The binder, a nanobody, covers a patch of helix and neighbouring loops on the ubiquitin-like protein ATG12 from Phaseolus, a surface mixing phenylalanine rings with asparagines and acidic side chains. Every structure and outcome here is a computed view of the interface, not a laboratory measurement.

Target: MSAESPSSVRKVVIHLRATGDAPILKQSKFKIAGTDKFAKVIDFLRRQLHRETLFVYVNSAFSPNPDELVIDLFNNFGFDGKLVVNYACSMAWG

Starting binder: DVQLQASGGGSVQAGGSLRLSCVASQNIDSFNSLGWYRQVPGSQRERVALIYRGQISYAGSVEGRFTISRDNAKNSIYLQMNNLKPEDSAVYYCRAGSKSFYWGQGTQVTVSS

Co-folded model of the target and the binder:
């Protein structure tokens, strides 16, 4: 019962950070439901950059599976109330 | 309920080493997340080192100097800290779990110049 309360609609602040040759997006911060899958962040990036191939990672080099829950990523990689998600258009950036 | 007992902190001169240990009250083999965090008064607890789904990562400020490891037979998580700097001074906490997370009580690390 209480699991369906407002706590089940927990939002995670996503901070998108361009790396390498990727363009900086005008909107780099947004909220997403913790129950959403990481695929939703990847799809947002693909649509904004008009690209199907992107390299998306958290921390220094961890590339989450698209099926990973956003709240799980936040609980493991989040800092200062947000989850920083790096993106690049090519792997050559290192 | 899982209990974590952290130890190994202490005082050391800059450039020195310490090894932190964290013993769990039950098996840690199935936990998705095993990590070390640190906190100075007035600041948020920050991630230092993490084993997540078997992949290891570090905060940039400690990469190359700190090593996280685990010993499942001893239900233990370790943090080897080399080349310590005054800015590494903090209370260090271990954390473990998957959906629910359990914290150790912390162990103080003090690095003097």
């Amino acid at each position: 019962m209480s699991a369906e309360s407002p706590s089940s609609v927990r939002k995670v602040v996503i901070h998108l950070r361009a790396t390498g040759d990727a363009p900086i997006l005008k909107q780099s911060k947004f909220k997403i439901a913790g129950t959403d899958k990481f695929a939703k962040v990847i799809d947002f990036l693909r649509r904004q950059l008009h690209r199907e191939t992107l390299f998306v990672y958290v921390n220094s080099a961890f590339s989450p599976n698209p099926d990973e829950l956003v709240i799980d990523l936040f609980n493991n990689f989040g800092f200062d109330g947000k989850l920083v998600v790096n993106y690049a258009c090519s792997m050559a950036w290192g | 309920d899982v209990q974590l007992q952290a130890s190994g902190g202490g005082s050391v001169q800059a450039g020195g080493s310490l090894r932190l240990s964290c013993v769990a009250s039950q098996n840690i083999d199935s936990f998705n997340s095993l990590g070390w965090y640190r906190q100075v008064p007035g600041s948020q607890r920050e991630r230092v080192a993490l084993i997540y789904r078997g992949q290891i990562s570090y905060a940039g400020s400690v990469e190359g100097r700190f090593t996280i490891s685990r010993d499942n037979a001893k239900n233990s998580i370790y943090l080897q800290m080399n080349n310590l700097k005054p800015e590494d001074s903090a209370v260090y906490y271990c954390r473990a779990g998957s959906k629910s997370f359990y914290w150790g009580q912390g162990t103080q690390v003090t690095v003097s110049s």

Numbering is sequential along each chain, not by an antibody scheme, and all edits are to the binder.

How does p.Arg53Lys + p.Ser57Ala + p.Lys99Thr fare against the start?

Result: It outperforms the start in silico and becomes the running best. In CDR2, Lys53 keeps the salt bridge to target Glu68 and adds packing against it. Ala57 gives up a hydrogen bond to target Asn59, which framework Arg47 now engages. In CDR3, Thr99 loses the salt bridge to target Asp72. No edit can be credited individually.

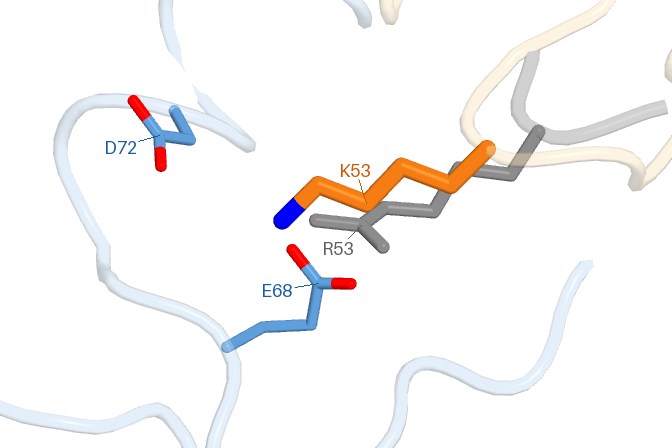
p.Arg53Lys beside target Glu68 and Asp72, with the old side chain gray, the new orange and the target blue. Here and below, any dashes link polar atoms that lie close in one sampled model; the text goes by what most predictions agree on, which may be fewer bonds.

What does p.Leu50Tyr + p.Thr99Tyr + p.Phe101Ile do?

Result: It underperforms the running best by far in silico. Leu50 in CDR2 ordinarily rests against target Asn76 and Phe77, and Phe101 in CDR3 against target Asn75. Tyrosine may crowd the first site, but the variant cannot be placed reliably.

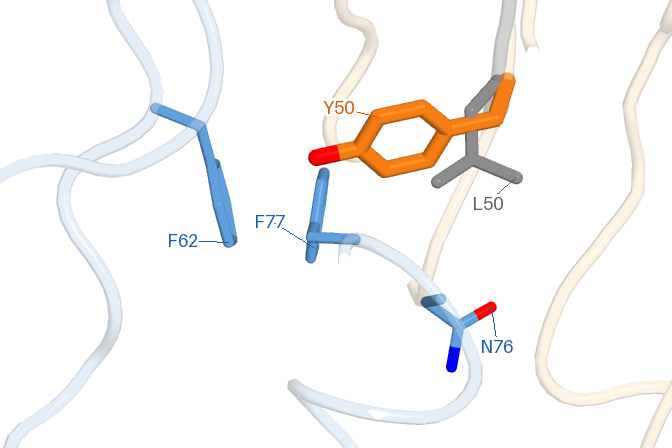
p.Leu50Tyr near target Phe62, Asn76 and Phe77, overlaid on the earlier pose.

What about p.Ala57Ser + p.Thr99Lys + p.Phe101Ala?

Result: Affinity is expected to fall sharply. The binding position becomes uncertain. Two edits merely restore starting residues, so suspicion falls on losing the ring that covers target Asn75.

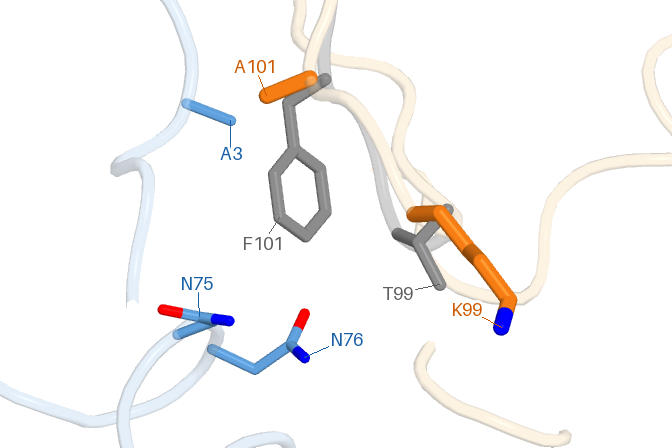
p.Phe101Ala and p.Thr99Lys near target Asn75 and Asn76, overlaid on the earlier pose.

How does p.Tyr52Phe + p.Arg95His + p.Thr99Ser compare?

Result: It heavily underperforms in silico. Tyr52 in CDR2 lies against target Phe62, Glu68, Asn76 and Phe77, and hydrogen-bonds to Glu68. Arg95 in CDR3 hydrogen-bonds to target Asn76 and the Asn75 backbone. Phenylalanine lacks the hydroxyl and histidine the reach, and either could explain why no dependable pose emerges.

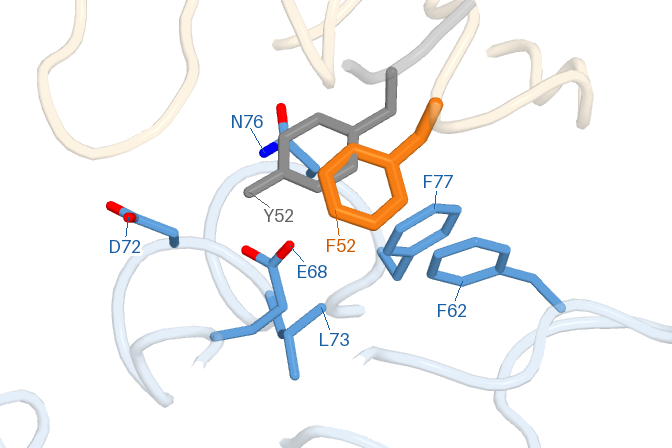
p.Tyr52Phe among target Phe62, Glu68, Asn76 and Phe77.

What follows from p.Leu50Asn + p.Ala57Gln + p.Arg95Thr?

Result: The set is expected to reduce affinity. Its placement is unresolved. Asn50 puts a polar group where leucine meets target Phe77, Gln57 enlarges a residue that only grazes the target, and Thr95 is probably too short for arginine's hydrogen bonds.

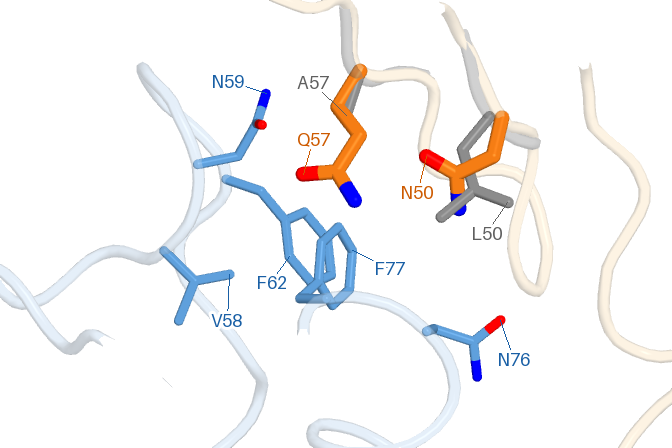
p.Ala57Gln and p.Leu50Asn near target Asn59, Asn76 and Phe77, overlaid on the earlier pose.

Where does p.Ser33Pro + p.Leu50Tyr + p.Phe101Gln land?

Result: It lands far below the running best in silico. Proline cannot supply the hydrogen bond from Ser33 in CDR1 to target Asn76. With both packing residues also altered and no trustworthy pose, the causes cannot be separated.

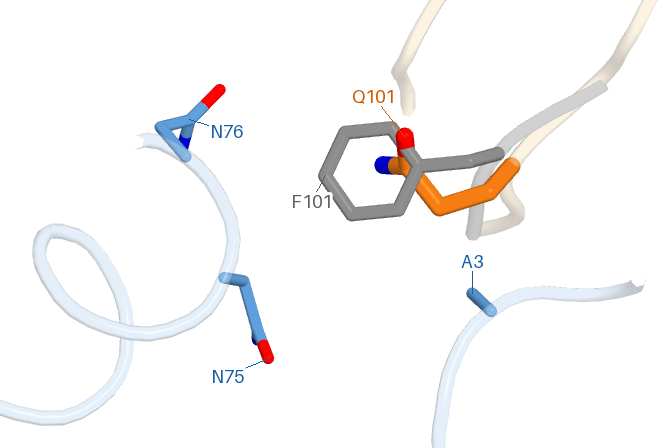
p.Phe101Gln near target Asn75 and Asn76, overlaid on the earlier pose.

What happens with p.Leu50Phe + p.Arg95His + p.Phe101Leu?

Result: A large drop in affinity is expected. Positions 50 and 101 stay hydrophobic but change shape, while histidine again displaces the arginine that reaches target Asn75 and Asn76. The pose is too uncertain to show which matters.

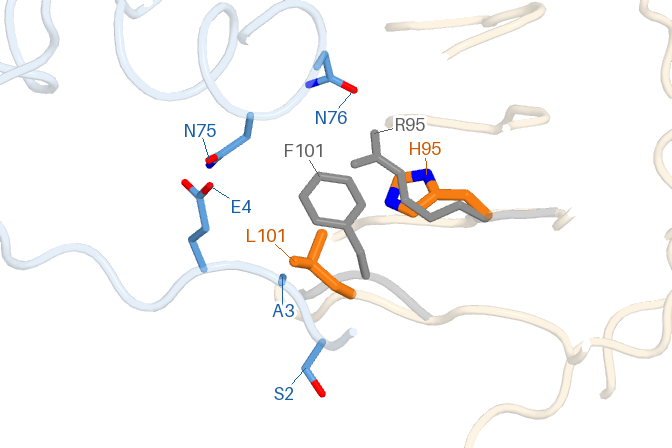
p.Phe101Leu and p.Arg95His near target Asn75 and Asn76, overlaid on the earlier pose.

What does p.Phe101Ala do alone?

Result: It underperforms by a wide margin in silico. This edit alone is enough to leave the binder without a convincing pose, suggesting that target Asn75 needs more cover than a methyl group offers.

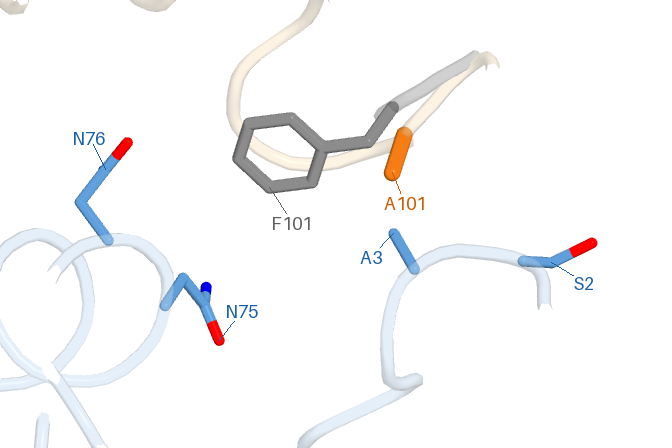
p.Phe101Ala near target Asn75 and Asn76, overlaid on the earlier pose.

How does p.Tyr58Phe + p.Arg95Lys + p.Phe101Met fare?

Result: It is expected to reduce affinity greatly. Tyr58 in CDR2 only brushes target Asn59, so the other edits are likelier causes of the unsettled pose. Lysine keeps the charge but lacks arginine's forked hydrogen-bonding group, and methionine puts a flexible chain in place of the ring on target Asn75.

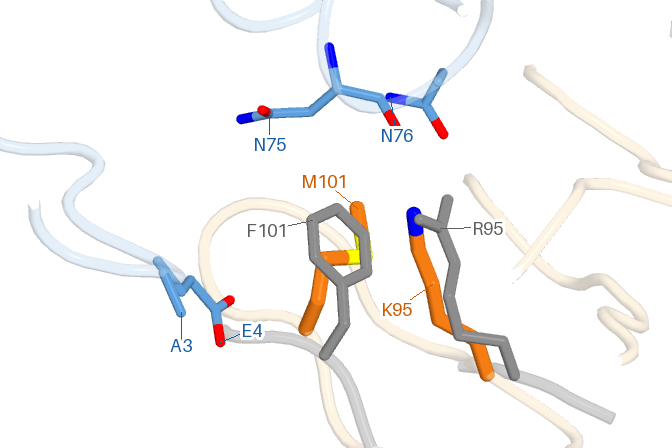
p.Arg95Lys and p.Phe101Met near target Asn75 and Asn76.

What about p.Tyr52His + p.Ser100Ile + p.Phe101Gln?

Result: In silico, it badly underperforms. Ser100 in CDR3 has no lasting target contact to lose. Smaller, polar replacements for both aromatic residues may weaken packing on target Phe62, Phe77 and Asn75, though the new contacts cannot be read reliably.

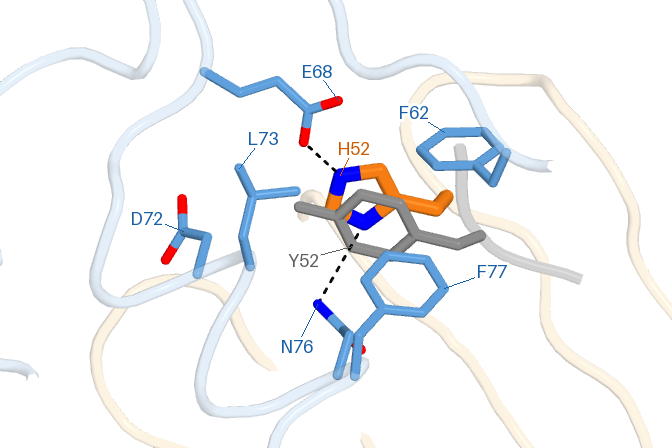
p.Tyr52His among target Phe62, Glu68, Asn76 and Phe77.

How does p.Tyr52His + p.Ala57Thr + p.Thr99Leu compare?

Result: Much weaker binding is predicted. The pose is doubtful even with Phe101 intact. Positions 57 and 99 offer little contact in the running best, which points tentatively to histidine failing to span tyrosine's site.

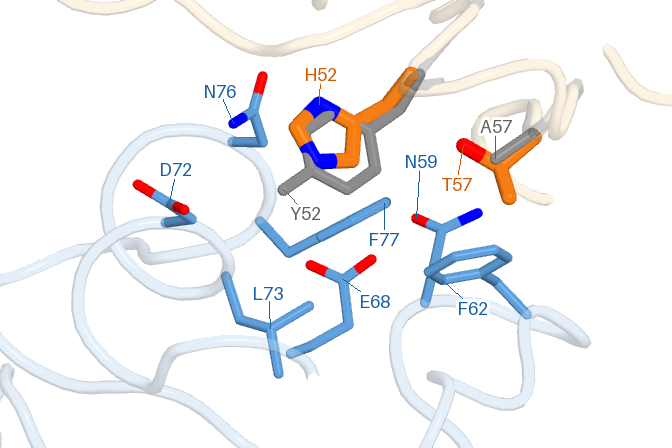
p.Tyr52His and p.Ala57Thr near target Asn59, Phe62, Glu68 and Phe77, overlaid on the earlier pose.

What comes of p.Ser33Asn + p.Tyr52Gly + p.Lys53Thr?

Result: It strongly underperforms in silico. Glycine removes the central ring, threonine removes the charge paired with target Glu68, and asparagine lengthens a hydrogen-bond partner of target Asn76. Together these plausibly account for the lack of a clear pose.

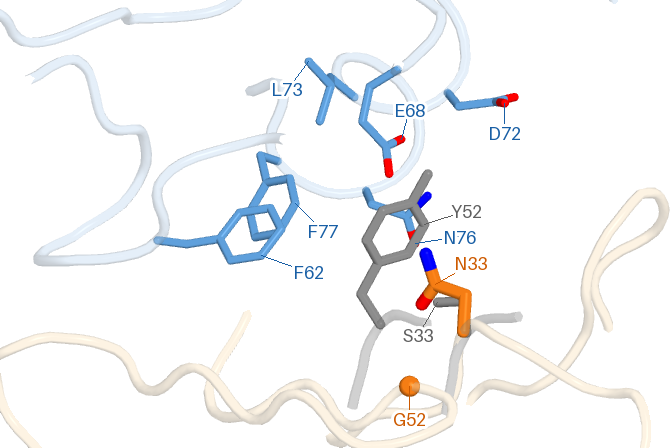
p.Tyr52Gly and p.Ser33Asn near target Phe62, Glu68, Asn76 and Phe77, overlaid on the earlier pose.

What does p.Tyr58Leu + p.Arg95Lys + p.Thr99Gly do?

Result: Lower affinity is expected. Placement is again uncertain. Only Arg95 makes substantial contact among the residues replaced, hinting that positive charge alone does not satisfy target Asn75 and Asn76.

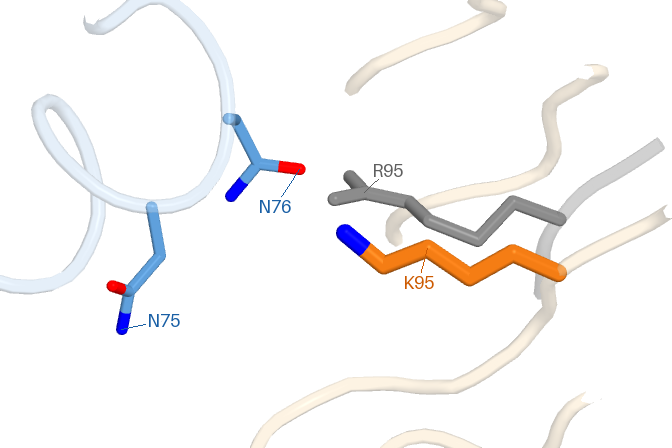
p.Arg95Lys near target Asn75 and Asn76.

Where does p.Ala57Ser + p.Thr99Lys + p.Phe101Val land?

Result: It trails the running best by far in silico. No firm pose is found. The first two edits are again reversions, so valine, like alanine, may be too short to cover target Asn75.

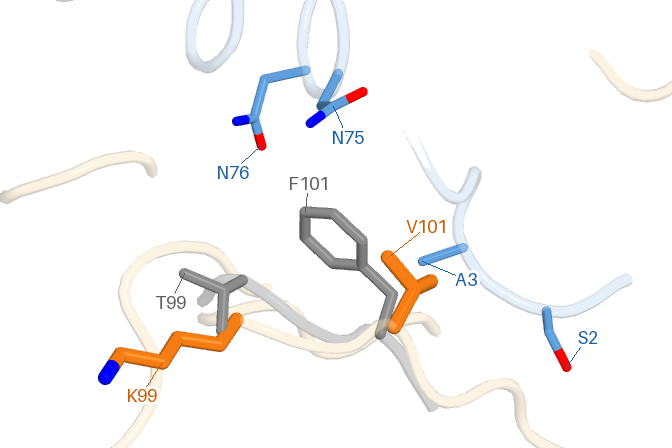
p.Phe101Val and p.Thr99Lys near target Asn75 and Asn76, overlaid on the earlier pose.

What happens with p.Gln55Ile?

Result: It is expected to enhance affinity and joins the running best. This CDR2 position leans on target Phe62 both before and after. The gain belongs to this edit alone, probably because a hydrocarbon side chain suits the ring better than a polar amide does.

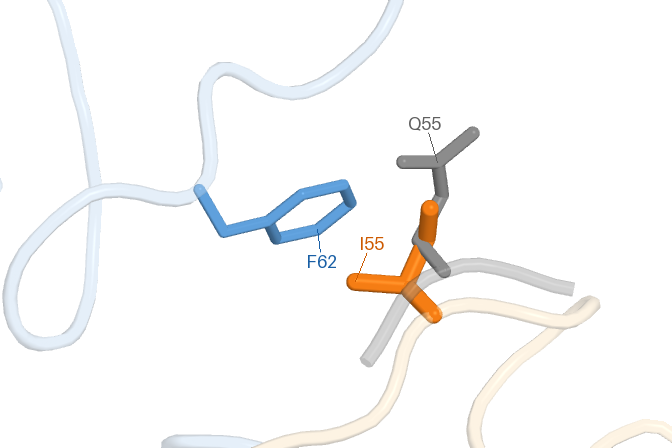
p.Gln55Ile beside target Phe62.

How does p.Ser30Ile + p.Ser98Asn + p.Phe101Leu fare?

Result: It outperforms the running best in silico, and all three edits are kept. Positions 30 in CDR1 and 98 in CDR3 make no sustained target contact before or after. Leu101 still packs against target Asn75, and the unchanged Thr99 gains a hydrogen bond to target Asp72, perhaps through a shift in CDR3. Credit cannot be divided, but a ring at 101 is dispensable here, so the earlier loss with Leu101 may reflect its companion edits.

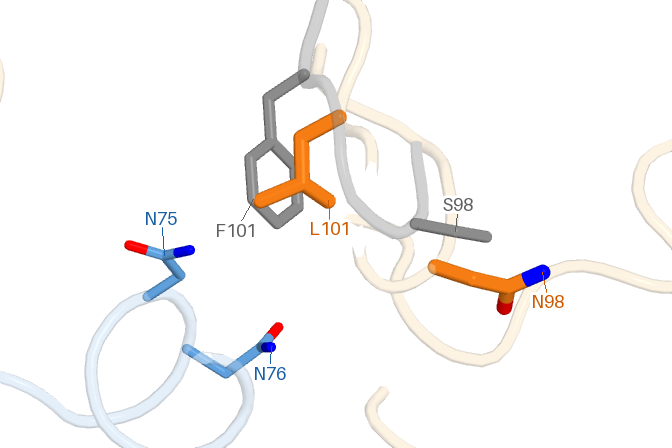
p.Phe101Leu and p.Ser98Asn near target Asn75 and Asn76.

What about p.Thr99Ser?

Result: The edit is expected to reduce affinity, so Thr99 stays. Both residues hydrogen-bond to target Asp72, and the contacts do not explain the difference. Threonine's extra methyl may help steady the loop.

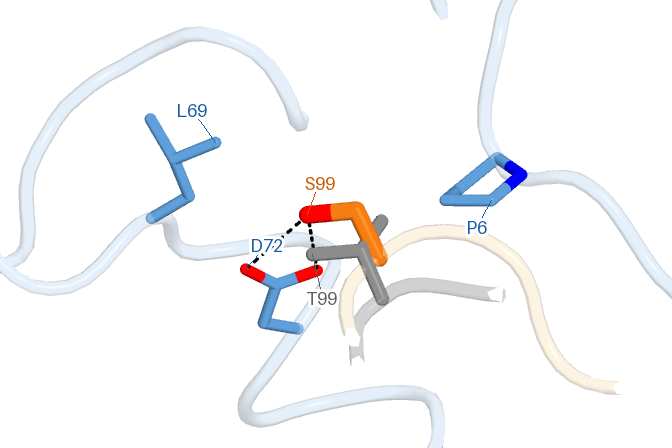
p.Thr99Ser near target Pro6, Leu69 and Asp72.

The best design overall carries p.Ser30Ile + p.Arg53Lys + p.Gln55Ile + p.Ser57Ala + p.Ser98Asn + p.Lys99Thr + p.Phe101Leu. It far outperforms the start in silico, with moderate confidence in its predicted interface.

Final binder: DVQLQASGGGSVQAGGSLRLSCVASQNIDIFNSLGWYRQVPGSQRERVALIYKGIIAYAGSVEGRFTISRDNAKNSIYLQMNNLKPEDSAVYYCRAGNTSLYWGQGTQVTVSS

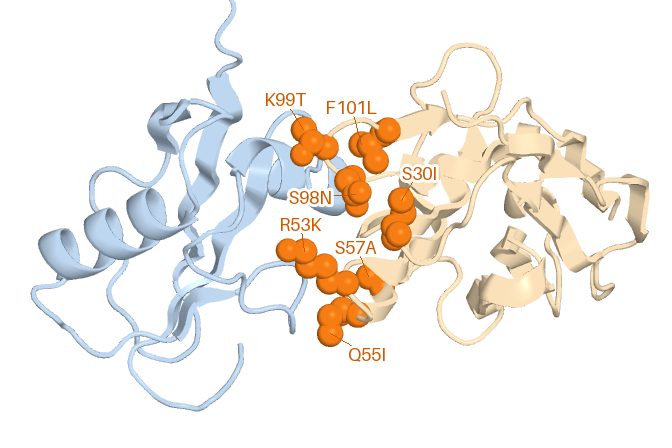
The final complex, with the target pale blue, the binder pale orange and side chains that differ from the start as orange spheres.

For this target, the predictions favor hydrophobic cover of its phenylalanines, surrounded by well-placed polar partners. On the binder, Tyr52 spans target Phe62 and Phe77 while hydrogen-bonding to Glu68, Leu50 covers Asn76 and Phe77, and isoleucine suits position 55 against Phe62. Binder Ser33, Arg47 and Arg95 hydrogen-bond to the target helix at Asn75 and Asn76, Lys53 pairs with target Glu68, and Thr99 meets target Asp72. Position 101 favors a sizeable hydrophobic side chain, leucine or phenylalanine, against target Asn75.

The clearest edits to avoid are alanine at 101 and, in the final design, serine at 99. Every variant replacing binder Ser33, Leu50, Tyr52 or Arg95 also underperforms in silico, so these are best retained, although none is tested alone.